Designing a nanobody against Haemophilus influenzae MlaC

The surface this nanobody covers is largely nonpolar, combining a stretch of helix with neighbouring strands and loops whose backbone offers hydrogen bonds. It belongs to MlaC, the binding protein of an intermembrane phospholipid transport system in Haemophilus influenzae. All structures and binding effects described here are computed rather than measured.

Target sequence: ETSPYVLMQQAADKLFSDIQANQSKIKQDPNYLRTIVRNDLLPYVNLEYAGSKVLGSYYKSTSAEQREKFFKTFGELIEQKYAQALTNYSNQKIQIESEKELGDNNFINIRVNIIQANGVAPILLYFKWRKGNKSGEWKVYDMVGAGVSMLEDTIKNWVGILNKQGIDTLITKMQQSASQPIIFNQ

Starting nanobody: QLQLVESGGGLVQAGGSLRLSCTASGSTLIMGWFRQGPGKEREFVASIYVREGIAYYADSVKGRFTISRDNAKNTLYLQMNSLKSEDTAVYYCAAQTNFYLFRAFDHWGKGTRVTVSS

The predicted pose of the binder on its target:
């Protein structure tokens, strides 16, 4: 029943409040950003929906155990990627577009702009939200920036591996990426 | 590696106009112009989101400068009108080929000099 606009604002508020409150810990060990992303962002993400889209036609040829491992690793990868990105956060303002009427829609895009310091162009994003058929809960399944869908880009980058080497090899490559430490001044 | 080549700089009288060009050797997501005046830090001038066609301008140039792009030629333009002496700077073309949160630009040209005389 909670609107995706309210959820987007809650996620942003929690995330940046926790970063602000834990600046000393983050400075001492930037890997703490992974804990913050896991606690404050991942609960809003529909990993199964997004992950199922990544697997696409290969979904049917995977076992339940392979998919379970894939979804878990996918979450860890998202955690690593966003934690690494957040090392560049320096109190930019987050502007979420005004709420629009949802009607009976089960999909909506919400524009989010990151307002940067004096004279620097804003970063233009939108998040794709989907209302779960069974849960009735809104969750994020994609982010689009500069006209590039992160989900579509991921599909494009991984379809070759899935085709030539299979899901177990993909999971191994994902685990390698997900295990990368979070480093300042990358 | 993406290469950005600026052209069109020169000497122009105050109140005059000048058009800068920047040709990219490959695909870009965001392109923009920055400038650095004598003894100053490099500052943002204008940017354009290539696929979306959305442009942004620094307050100091709004209404005077127009950014545009010719997608067929992979060329970015900056039309500079009503030039002032404070517009004197080396103008740099910049691009982002991959999307980065909290970072905008990862490739830079060598710059083209614009001098506005009184």
């Amino acid at each position: 029943e909670t609107s995706p606009y309210v959820l987007m604002q809650q996620a942003a508020d929690k995330l940046f409040s926790d970063i602000q409150a834990n600046q000393s810990k983050i400075k001492q060990d930037p890997n703490y950003l992974r804990t913050i992303v896991r606690n404050d962002l991942l609960p809003y993400v529909n990993l199964e929906y997004a992950g199922s889209k990544v697997l696409g036609s290969y979904y049917k040829s995977t076992s339940a155990e392979q998919r379970e491992k894939f979804f878990k690793t996918f979450g860890e990868l998202i955690e690593q990627k966003y934690a690494q990105a957040l090392t560049n956060y320096s109190n930019q303002k987050i502007q979420i577009e005004s709420e629009k009427e949802l009607g009976d829609n089960n999909f909506i895009n919400i524009r989010v702009n990151i307002i940067q310091a004096n004279g620097v162009a804003p970063i233009l994003l939108y998040f794709k939200w989907r209302k779960g058929n069974k849960s009735g809960e809104w969750k994020v399944y994609d982010m689009v920036g500069a006209g590039v869908s992160m989900l579509e880009d991921t599909i494009k980058n991984w379809v070759g591996i899935l085709n030539k080497q299979g899901i177990d090899t993909l999971i191994t490559k994902m685990q390698q990426s997900a295990s990368q430490p979070i480093i300042f001044n990358q | 590696q993406l290469q950005l080549v600026e052209s069109g700089g020169g000497l122009v009288q105050a109140g005059g106009s000048l058009r800068l060009s920047c040709t990219a050797s490959g695909s870009t997501l965001i392109m923009g112009w920055f400038r650095q005046g004598p003894g100053k830090e490099r500052e943002f001038v204008a940017s354009i989101y290539v696929r979306e066609g959305i442009a942004y301008y620094a307050d100091s140039v709004k209404g005077r400068f127009t950014i545009s792009r010719d997608n067929a030629k992979n060329t970015l333009y900056l039309q500079m009108n009503s030039l002032k002496s404070e517009d004197t700077a080396v103008y740099y073309c910049a691009a982002q080929t991959n999307f980065y949160l909290f970072r905008a630009f990862d490739h830079w040209g060598k710059g083209t000099r614009v001098t506005v005389s009184s």

Numbering runs sequentially along each chain, without an antibody scheme. Every substitution is in the binder, and each mutant is built on the running best, initially the starting nanobody.

Does N98K+L101T cost us anything in binding? No, it brings a slight predicted gain and becomes the running best. Leu101 lay against target Tyr82, Ala85 and Leu125, whereas the smaller Thr101 only grazes the surface. Position 98 has no steady contact either way, so these contacts leave the gain unexplained.

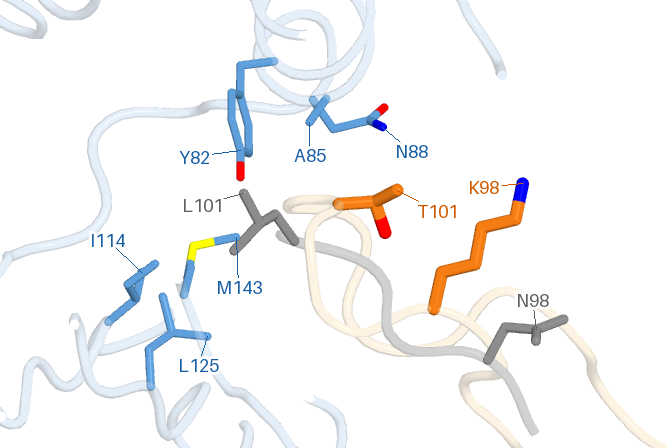
N98K+L101T near target Tyr82, Ala85 and Leu125, with old side chains gray, new ones orange and target residues blue. Only one of the repeated predictions is pictured each time, with dashes for its possible hydrogen bonds; the text follows the consensus of the predictions, so the two can differ.

Which binds more tightly, R51H+R103I or the running best? The running best is predicted to. Arg51 hydrogen-bonds to the backbone of target Gly147, and Arg103 to target Asn88. The shorter histidine loses the first bond, and nonpolar isoleucine touches Asn88 without making the second. Either loss could matter.

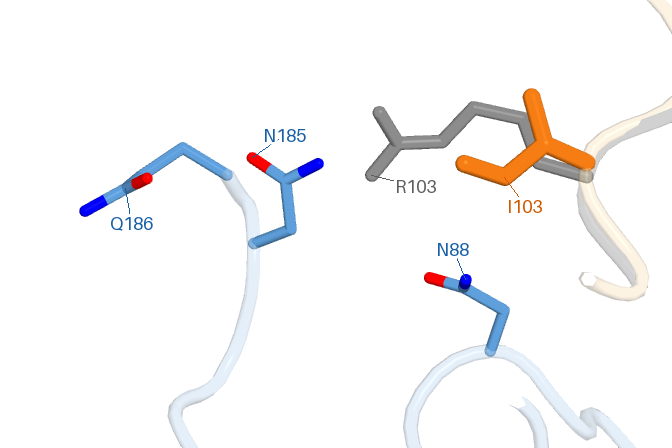
R103I beside target Asn88.

Is R51M+Y56D beneficial, detrimental or neutral? Strongly detrimental, by prediction. The mutant cannot be placed reliably, so its contacts are unknown. Methionine cannot donate arginine's hydrogen bond, and aspartate probably suits target Ala121, Pro122 and Leu124 less than the tyrosine ring does.

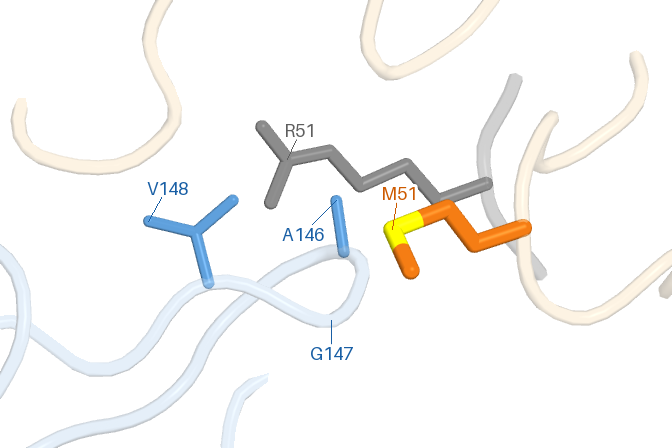
R51M with target Ala146, Gly147 and Val148.

What is the verdict on Y100Q+T101I: tighter, looser or the same? Predicted binding is about the same, so the pair is not kept. Gln100 gives up tyrosine's contacts with target Lys81 and Met150, while Ile101 reaches target Ile114 and Met143. The gains and losses may cancel.

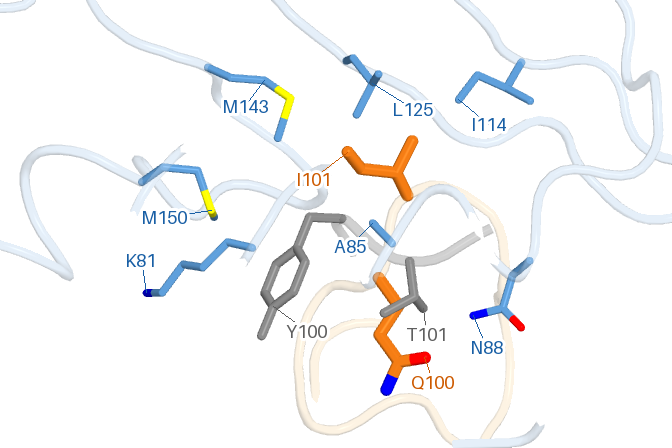
Y100Q+T101I among target Lys81, Ile114, Met143 and Met150.

Can F99P+Y100F be regarded as beneficial? Yes, predicted binding improves, and both substitutions are carried forward. Pro99 keeps only target Val148, while Phe100 takes over most of the old Phe99 patch: target Met143, Val144, Gly145, Val148 and Met150. Proline may stiffen the loop and present the neighbouring ring to this nonpolar surface, though neither substitution is tested alone.

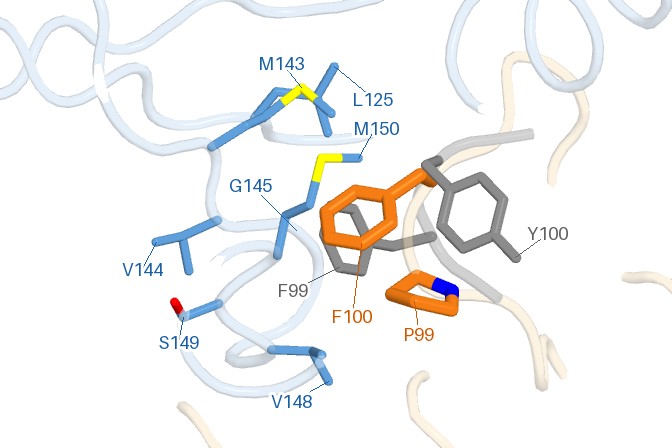
F99P+Y100F beside target Met143, Val144, Val148 and Met150.

How does I30L+A55K+T97S+F102L alter the interaction? It is slightly enhanced in the model, making this the running best. Leu102 retains target Leu86, Asn88, Tyr89 and Ile114, but sheds phenylalanine's other contacts and the backbone hydrogen bonds to target Gln92 and Gln116. The other three new residues make no steady contact, while binder Ile54 gains target Leu124. No single substitution can take the credit.

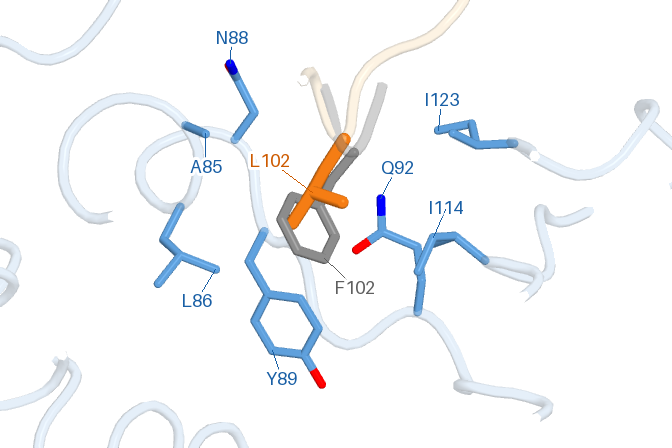
F102L among target Leu86, Asn88, Tyr89 and Ile114.

Is any binding lost with L102T+R103T? No, predicted binding holds, and the running best stays. Thr102 still touches target Tyr89 and Ile114, and both new residues hydrogen-bond to target Asn88 and Gln92. These polar links may offset reduced nonpolar packing and the loss of binder Arg51's bond to target Gly147, which binder Glu52 now bonds instead.

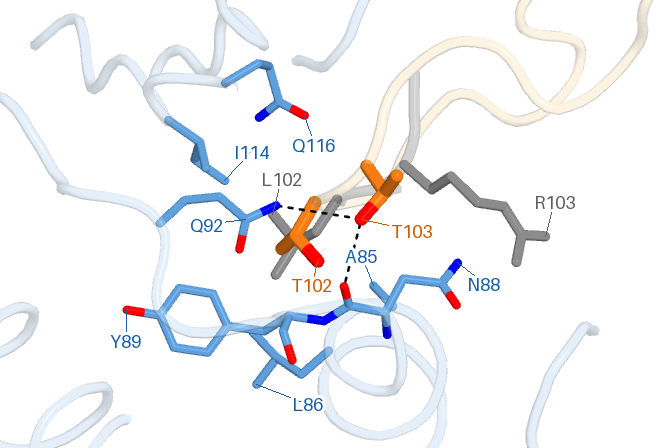
L102T+R103T near target Asn88, Tyr89 and Gln92.

Between S97A+F100L+T101I+L102F and the running best, which holds the target more tightly? The prediction favors the running best. Leu100 leaves the patch that phenylalanine covered and merely brushes target Ile123 and Leu125. Ile101 and Phe102 add contacts around the target helix, and position 97 still makes none. Extra contacts evidently need not improve a design.

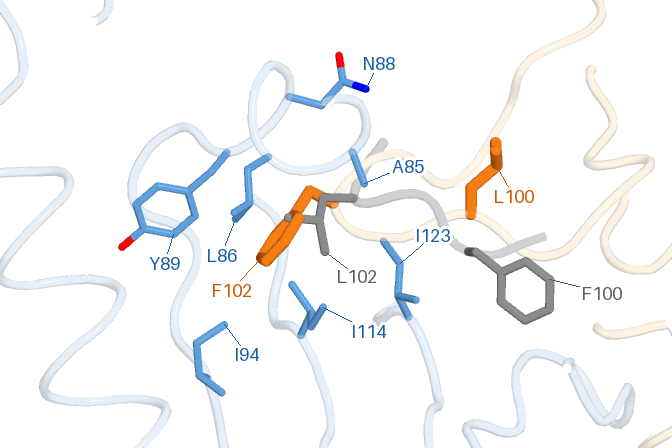
F100L+L102F with target Leu86, Tyr89, Ile114 and Ile123.

Which label fits R51S+F100V: beneficial, detrimental or neutral? Detrimental, with a large predicted loss. Ser51 loses the hydrogen bond to target Gly147. Val100 touches target Lys81 and Ala85 but keeps only Met150 from the former patch. Shortening both side chains probably loosens two neighbouring holds at once.

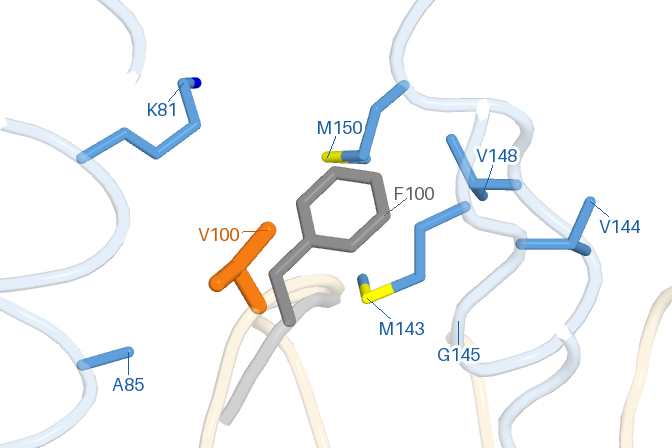
F100V near target Lys81, Ala85, Met143 and Met150.

Is binding tighter, looser or the same with F100K+R103K? Far looser, as computed. Lys103 preserves the contact with target Asn88, but Lys100 abandons the patch around target Met143, plausibly because burying a charge there is costly. Binder Leu102 also loses target Ile114.

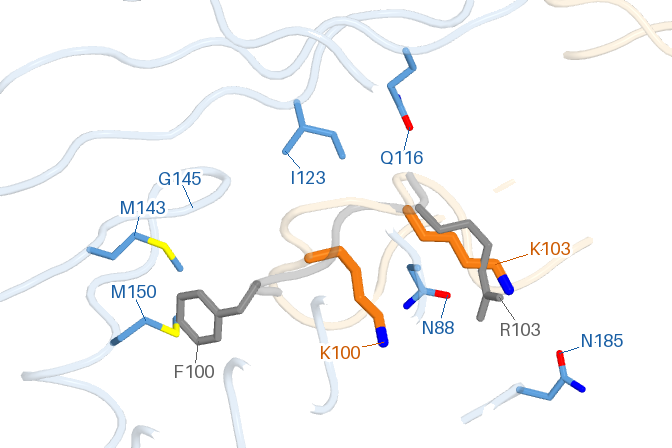
F100K+R103K with target Asn88, Met143 and Met150.

Does E52S+L102Y help the binder engage the target? No, it is predicted to do considerable harm. Ser52 loses glutamate's contacts with target Ala146 and Gly147. Tyr102 keeps leucine's partners and adds target Ala85 and Leu125, though its bulky, hydroxyl-tipped ring may fit poorly. The two effects cannot be separated.

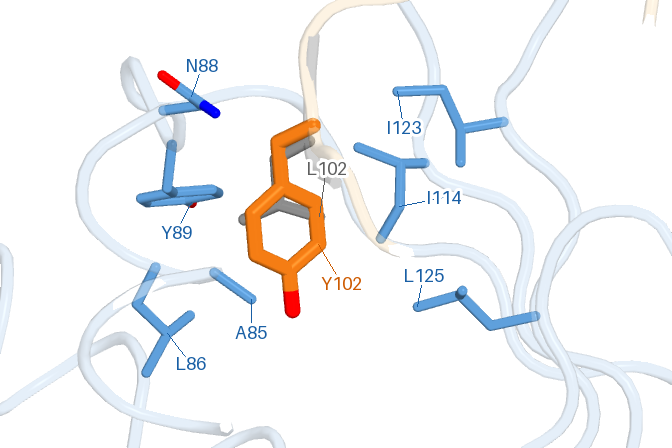
L102Y among target Ala85, Leu86, Tyr89 and Leu125.

What does I54F+Y56M do to the interaction? The modelled interaction is greatly diminished. Phe54 still meets target Leu124, and Met56 still meets target Ala121 and Pro122, so their own contacts explain little. Binder Phe34 and Phe44 lose target Val120 and Ala121 respectively, suggesting that the new shapes disturb the nearby fit.

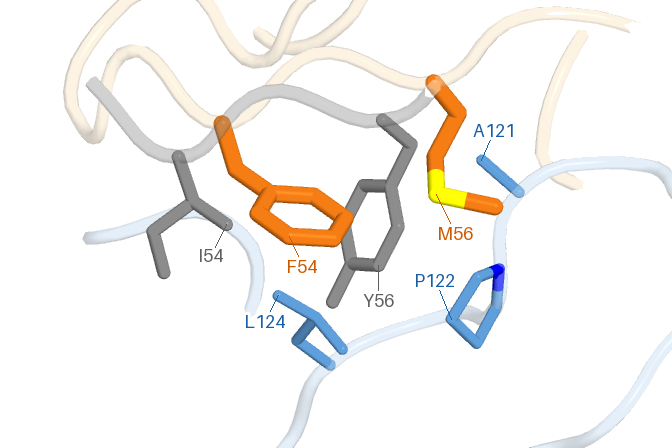
I54F+Y56M beside target Ala121, Pro122 and Leu124.

Does Y56F+R103N carry a cost in binding? None is predicted, but neither is a gain, so it is not kept. Phe56 covers target Ala121, Pro122 and Leu124, while Asn103 only skims target Asn88. Both the tyrosine hydroxyl and this arginine appear dispensable.

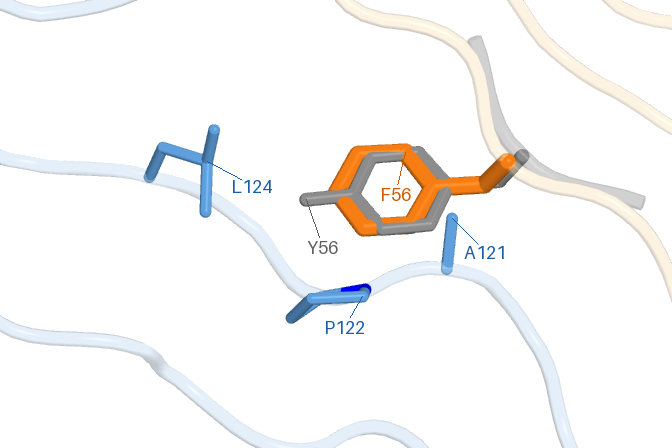
Y56F beside target Ala121, Pro122 and Leu124.

Which is the tighter binder, R51S+Y56K or the running best? The running best, by a wide predicted margin. Ser51 again lacks the bond to target Gly147, and Lys56 keeps target Ala121 but loses Pro122. A flexible, charged chain is probably a poor replacement for a ring lying against proline.

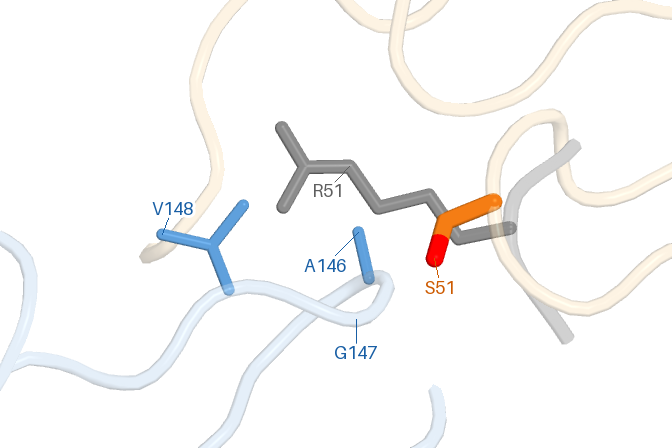
R51S near target Ala146, Gly147 and Val148.

Would you call L30I+F100N+R103K+A104P beneficial, detrimental or neutral? Neutral in the prediction, so the running best stands. Asn100 retains only target Met150, Ile30 gains target Ala146, and Lys103 and Pro104 maintain contact with target Asn88 and Ile123 respectively. Losing the Phe100 ring is therefore tolerable in this combination. Proline may compensate by shaping the loop, but the contacts do not settle it.

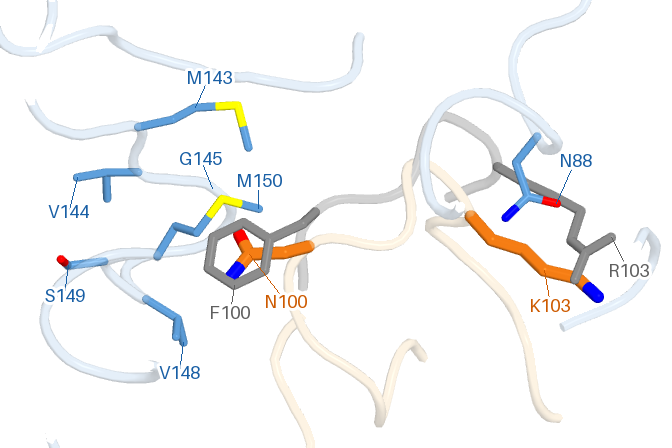
F100N+R103K with target Asn88, Val148 and Met150.

The best design overall carries I30L+A55K+T97S+N98K+F99P+Y100F+L101T+F102L. It is predicted to bind far better than the start, with a confidently modelled interface.

Final sequence: QLQLVESGGGLVQAGGSLRLSCTASGSTLLMGWFRQGPGKEREFVASIYVREGIKYYADSVKGRFTISRDNAKNTLYLQMNSLKSEDTAVYYCAAQSKPFTLRAFDHWGKGTRVTVSS

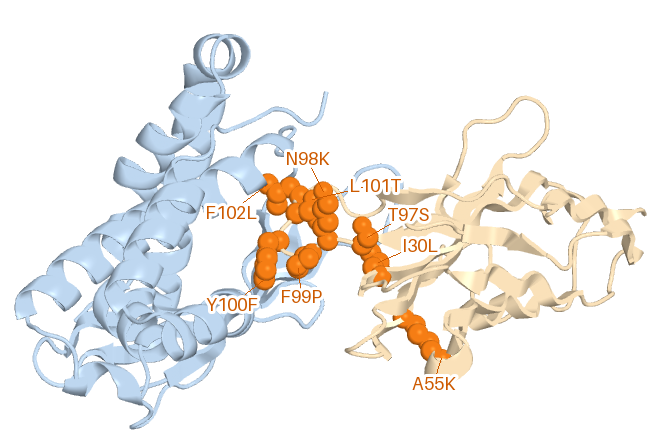
The final complex, with the target pale blue, the binder pale orange and side chains that differ from the start as orange spheres.

The predictions favor a binder that combines nonpolar packing with hydrogen bonds to the target's backbone. Binder Tyr49, never varied, bonds to target Pro122 and Leu124. The long donor Arg51 reaches target Gly147, with Glu52 packed alongside. Binder position 56 appears to suit an aromatic ring, tyrosine or phenylalanine, against target Ala121 and Pro122, with Ile54 on target Leu124.

In the binder's long loop, the predictions favor Pro99 with Phe100 over the patch around target Met143 and Met150, and a modest side chain at 102, leucine or threonine, against target Tyr89 and Ile114. Binder position 103 accepts several polar residues. They argue against replacing Arg51, removing the ring at 56, pairing Ser52 with Tyr102, or putting leucine, valine or lysine at 100, although asparagine there is tolerated in one combination. Each of these cautions is inferred from mutants carrying more than one substitution.